# Editing a nanobody against a YgiT-type zinc finger protein

The target, a YgiT-type zinc finger protein from Chloroflexota: MAMAKCPTCGAVHGAWRQEEPQQVIPMLQKMLGLPPFLERVTCGVCGSTLCTKNLLPPDSPVPSLREQQGLAPLAPQVA

The starting nanobody: DVQLQESGGGSVQAGGSLTLSCTASGLISSIIAMGWYRQAPGKERELIATIVDYKPPYYKDSVQGRFIITRDNTGDNTKSTVTLQMNRLKPEDTAVYYCNTIDRRNLRQTWGQGTRVTVSS

Here is the predicted structure of the unmutated complex.
């Protein structure tokens, strides 16, 4: 699994679970130039389900939603 | 996650006006689109008006020029409110109106409880 930063919790990890694709409603297809289906994954750290295109590079300066709320990003679980 | 609270609605004679309001609270930074659908008895739910990100508002052709959607971005960043000003109402505008939000992360929709609007001739 490729390393990515979770846009929800901020954890940088490779523990992503593939989900069924998200159907995109026609209005968004037209307004945002999106395909009819988008691939989704679930973050293994926080459980958030996300479209794969919204995953952030591991070193992305873009803040996760958790960081936007003033909280530290989650740490990946290490066993 | 966001929670939606709708207000407004009711009964009005043809030619009248009504204002619907929808306030989202919770994780509002995740919202990419916020707007209104409606569903008349025996018909499918249809998109009436929406604001997607910072793009100009979208309107269904049959309401263009009569309905005005506005998103209020002022306040403390804990709430986001969208209003639908409905003018020159017609009996065919009678429906249950639903506030709708779309999450930018996964494009899933959240729906309000529904607000009945009745336009009598």

The site on the target includes a hydrophobic helix bearing Met27, Leu28, Met31 and Leu32, a strand from Ser48 to Cys51, and a helical stretch around Leu65. Numbering is sequential along each chain and follows no antibody scheme. Every structure here, and every reported change in binding, is computed rather than measured. Each design makes one edit to the incumbent, the best design so far.

## The CDR3 loop

The binder's Leu107 rests against target Val24, Leu28 and Leu38. Is Leu107Ser worth synthesizing for tighter binding?

No, it is predicted to bind far worse. The design has no reliable pose, but small, polar serine presumably leaves this hydrophobic patch uncovered.

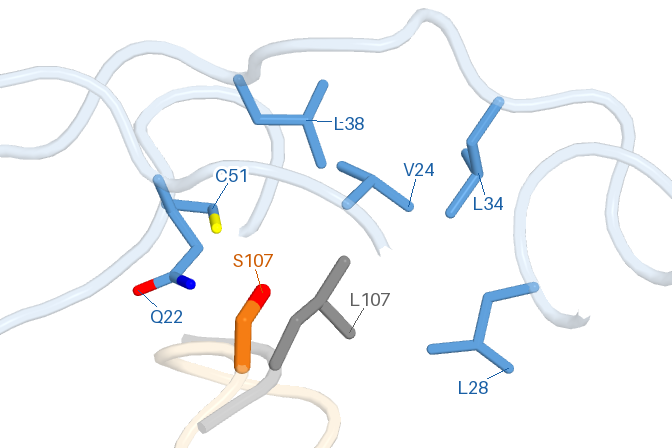
Leu107Ser overlaid on the incumbent's pose, with the old side chain gray, the new one orange, and target residues including Val24, Leu28 and Leu38 blue. Each close-up shows one of several predicted models, with close polar atoms joined by dashes; some don't hold up in repeat predictions, and the text doesn't count them.

The binder's Arg105 hydrogen-bonds to target Thr8 and lies against Leu50 and Leu65, while its backbone bonds to Asn54 and the backbone of Cys51. Is the Arg105Pro design a stronger or a weaker binder?

A much weaker one, by prediction, with no dependable pose. Proline lacks both the long side chain and a backbone NH, so it probably disrupts packing and hydrogen bonding together.

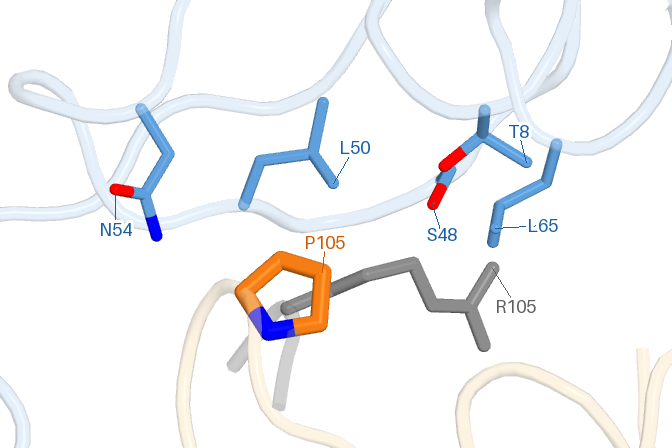
Arg105Pro with target Thr8, Ser48, Leu50, Asn54 and Leu65.

The binder's Asn106 hydrogen-bonds to the backbone of target Thr49. Is Asn106Leu a gain-of-affinity edit?

No, predicted affinity falls sharply. The new contacts are uncertain, but leucine's side chain cannot make that bond, which may explain the loss.

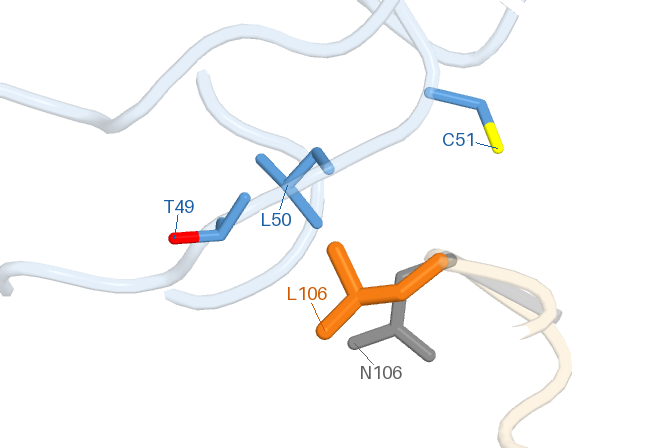
Asn106Leu with target Thr49, Leu50 and Cys51.

## The CDR2 edge and the CDR3 backbone

The binder's Lys55 leans on target Met31 and Leu32. What happens to binding with Lys55Val?

It is expected to drop steeply, and no convincing pose emerges. Lysine's long hydrocarbon stem can pack against nonpolar neighbours, and valine may be too short to reach them.

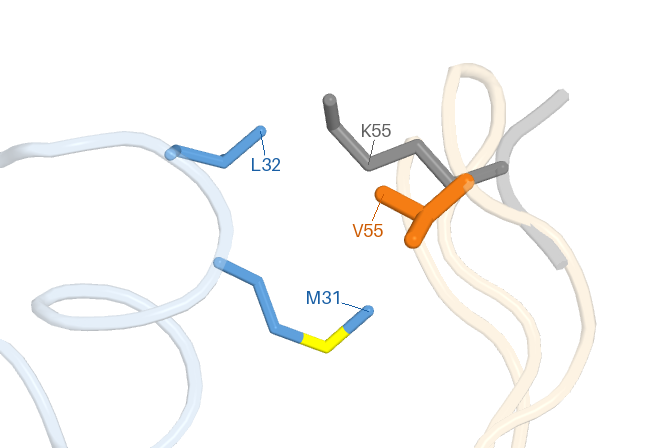
Lys55Val overlaid on the incumbent's pose, with target Met31 and Leu32.

The binder's Pro56 only grazes target Met31. Is Pro56Val worth making to tighten binding?

No, it is predicted to bind worse, and its placement is unclear. So faint a contact explains little; proline may instead help hold the shape of CDR2.

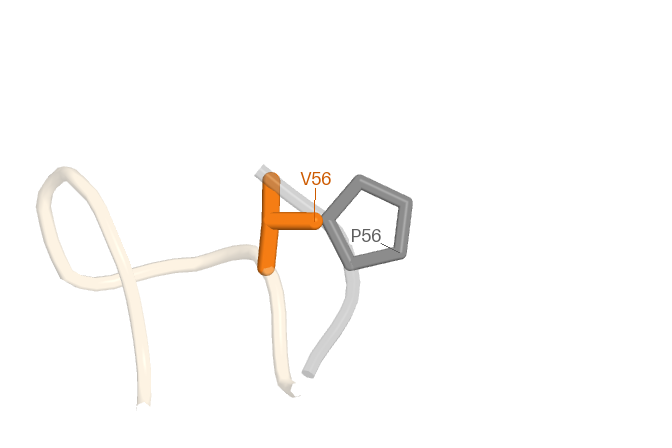
Pro56Val overlaid on the incumbent's pose, with no target residue near enough to draw.

The binder's Arg104 hydrogen-bonds through its backbone to target Asn54. Which better describes the Arg104Ala design, stronger than the incumbent or weaker?

Far weaker in the prediction, with no trustworthy pose. Alanine could offer the same backbone bond, so that contact does not explain the result.

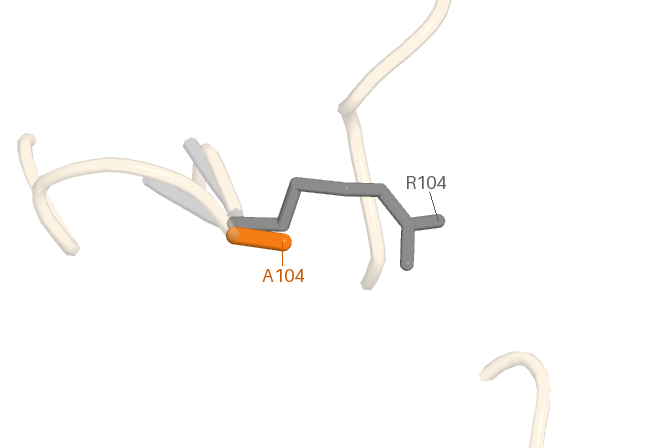
Arg104Ala overlaid on the incumbent's pose, with no target residue within drawing range.

## CDR1 and CDR2 against the helices

The binder's Leu27, in CDR1, sits against target Leu65. Does Leu27Ser gain affinity?

No, it lowers computed affinity. The pose is unresolved, but serine probably offers too little nonpolar surface to the target's leucine.

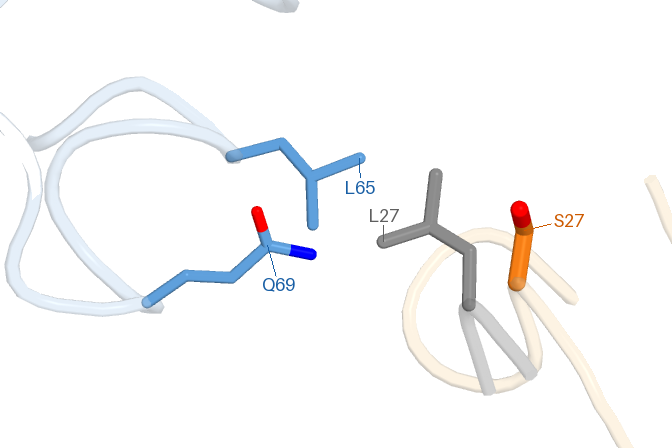
Leu27Ser with target Leu65 and Gln69.

Leu27Val puts a shorter hydrophobic residue at the same contact with target Leu65. What happens to binding?

It is predicted to go down, again without a reliable pose. This suggests that reach matters here as well as hydrophobicity.

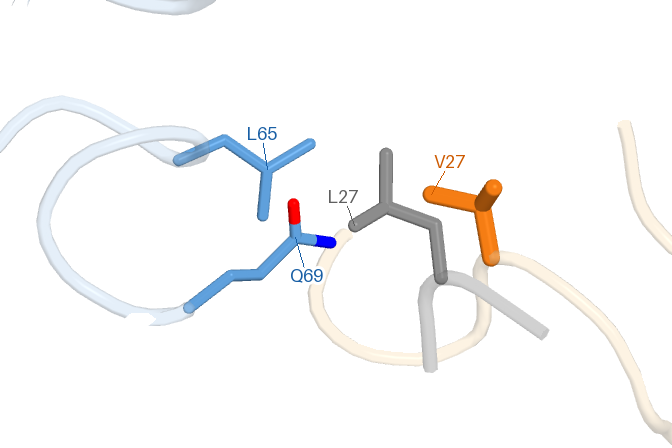
Leu27Val with target Leu65 and Gln69.

The binder's Thr50, in CDR2, touches target Met27. Does Thr50Tyr merit synthesis if tighter binding is the goal?

No, modelled binding is worse. The design cannot be placed with confidence, though the ring may be too bulky for the space threonine occupies.

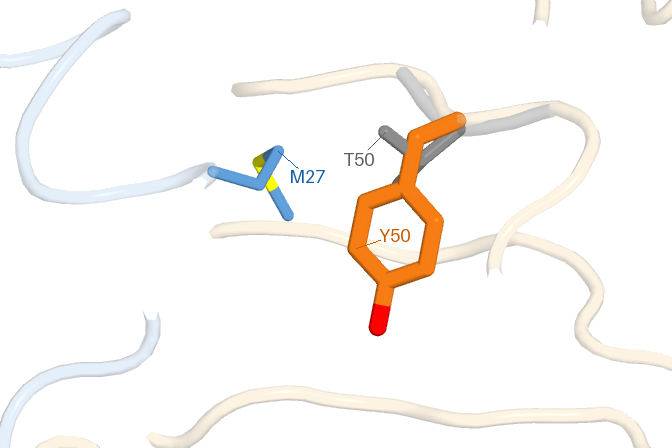
Thr50Tyr overlaid on the incumbent's pose, with target Met27.

Leu27Lys gives the binder a long, charged side chain where leucine meets target Leu65. Is this a stronger binder or a weaker one?

A weaker one, as predicted by computation, so the starting nanobody remains the incumbent. The new contacts are unknown; lysine has reach, but its slender shape and charged tip likely suit this surface poorly.

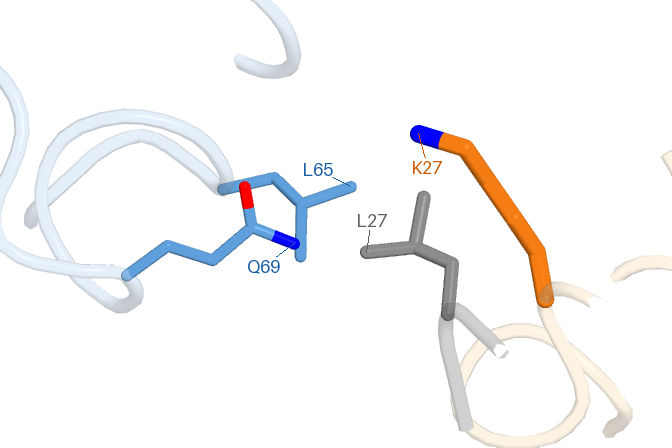
Leu27Lys with target Leu65 and Gln69.

The binder's Tyr58, in CDR2, lies against target Met31. Is Tyr58Leu an affinity-raising edit?

Yes, predicted affinity improves, and this design becomes the incumbent. Leu58 still meets target Met31, so the contacts alone do not explain the gain. A compact aliphatic side chain may simply fit the methionine better.

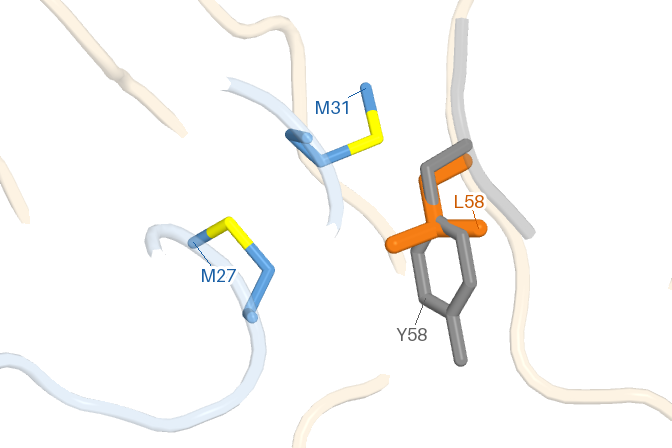
Tyr58Leu with target Met27 and Met31.

The binder's Val52 nestles among target Met27, Leu28, Met31 and Leu32. How does binding respond to Val52Ile?

It is expected to fall, so valine stays. Ile52 touches the same residues, which suggests that its extra carbon crowds an already filled space.

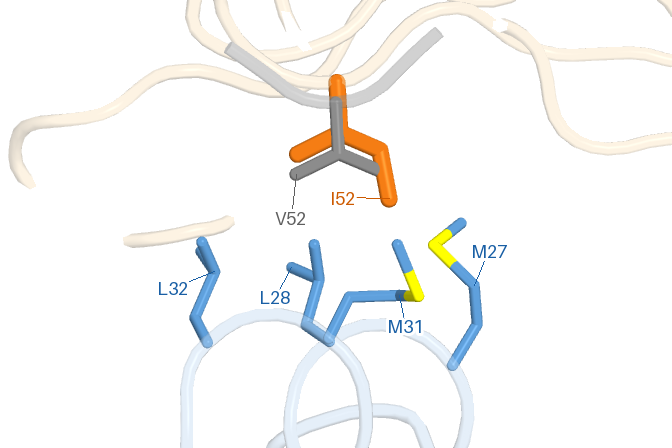
Val52Ile with target Met27, Leu28, Met31 and Leu32.

The binder's Ser29, in CDR1, just brushes target Leu65 and Gln68. Is Ser29Asn worth synthesizing for a tighter grip?

Yes, it is predicted to bind better, and Asn29 joins Leu58 in the incumbent. Asparagine makes the same faint contacts, leaving the gain unexplained, although its longer polar side chain could suit the nearby glutamine.

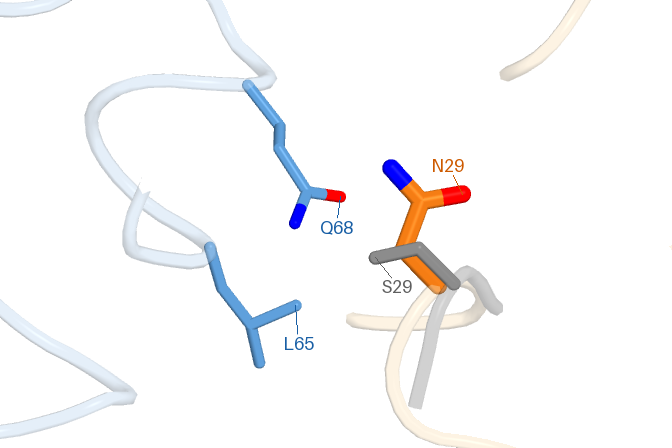
Ser29Asn with target Leu65 and Gln68.

## Across CDR3 and CDR1

Arg104Val places a branched, nonpolar residue where the binder's backbone bonds to target Asn54. Is the design stronger or weaker than the incumbent?

It is computed to be much weaker, with no settled pose. As with alanine, the backbone contact gives no clear explanation. Arginine's charge or its influence on loop shape may matter.

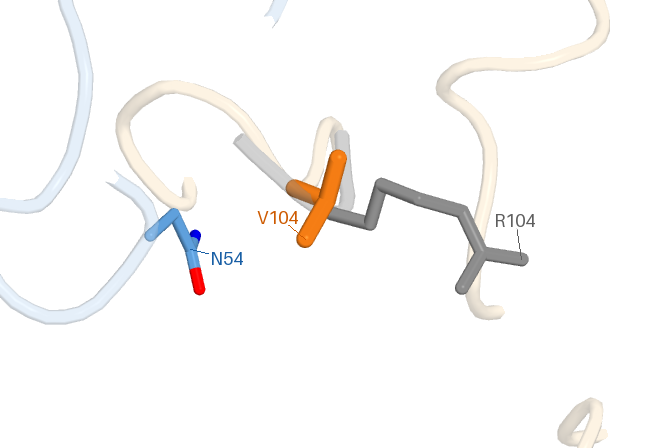
Arg104Val overlaid on the incumbent's pose, with target Asn54.

The binder's Ile32, in CDR1, presses against the target's Leu32. Does Ile32Lys increase affinity?

No, it greatly reduces predicted affinity. No firm pose results, but bringing a charge against the hydrophobic helix is probably costly.

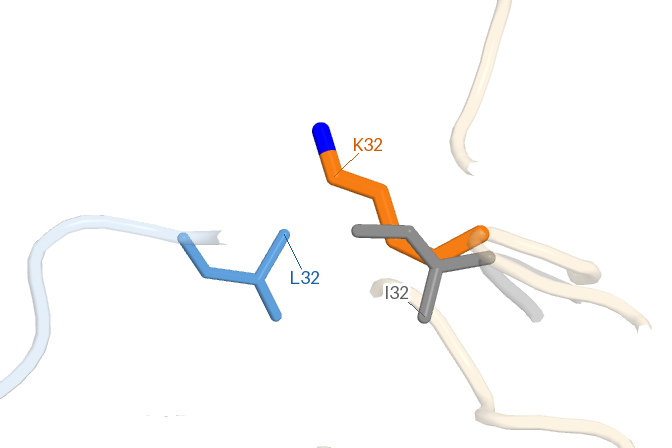
Ile32Lys with target Leu32.

The binder's Asn106 now rests on target Thr49 as well as bonding to its backbone. What happens when Asn106Leu is repeated on this incumbent?

Predicted binding again drops steeply, and the pose is uncertain. The loss in both backgrounds suggests that a nonpolar side chain cannot substitute for the hydrogen bond.

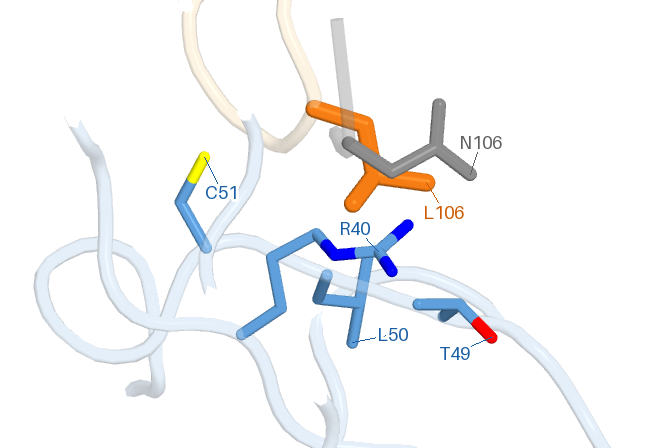
Asn106Leu with target Arg40, Thr49, Leu50 and Cys51.

In the incumbent, the binder's Leu27 only skims target Gln69. Is Leu27Trp worth making for tighter binding?

Yes, modelled binding improves, and the edit is kept. Trp27 lies against target Thr8, Leu65, Arg66 and Gln69. Nearby, the binder gains hydrogen bonds from its Gly26 backbone to target Gln69 and from its Asn29 to target Gln68, and its Ser30 meets target Leu65. The binder's framework Leu47 loses contact with target Met27. The broad ring probably spans a surface that leucine, serine, valine and lysine cannot, drawing CDR1 closer.

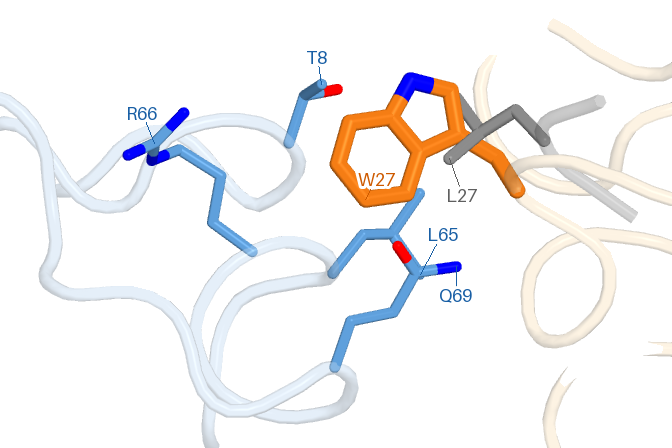
Leu27Trp with target Thr8, Leu65, Arg66 and Gln69.

## The whole interface

The best design combines Leu27Trp, Ser29Asn and Tyr58Leu. It is predicted to bind far better than the starting nanobody, with moderate confidence in its modelled interface.

Its sequence: DVQLQESGGGSVQAGGSLTLSCTASGWINSIIAMGWYRQAPGKERELIATIVDYKPPLYKDSVQGRFIITRDNTGDNTKSTVTLQMNRLKPEDTAVYYCNTIDRRNLRQTWGQGTRVTVSS

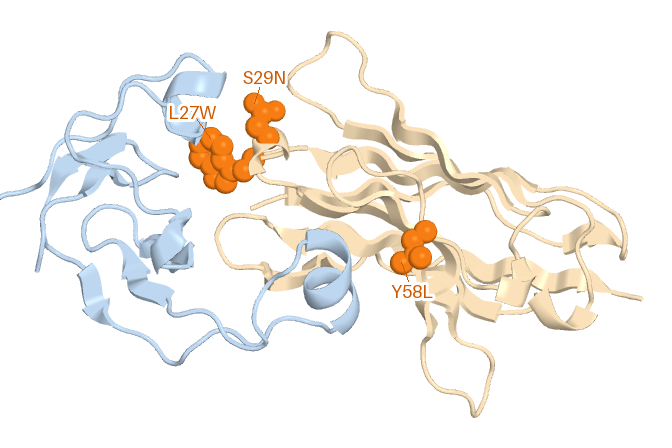
The final complex, with the target pale blue, the binder pale orange, and side chains that differ from the start as orange spheres.

Around the target's hydrophobic helix, the predictions favor closely fitted, largely aliphatic binder side chains: Ile32, Thr50, Val52, Leu58, Leu107 and the stem of Lys55. Near the target's strand, they favor keeping the binder's Arg104, Arg105 and Asn106, which supply backbone and side-chain hydrogen bonds. Around target Leu65, they favor a large aromatic residue at binder position 27 and asparagine at 29.

The predictions argue against extra bulk at binder positions 50 and 52, lysine at 27 or 32, shorter side chains at 27, 55, 104 or 107, and valine in place of Pro56. They also disfavor CDR3 edits that remove hydrogen-bonding groups, such as proline at 105 or leucine at 106.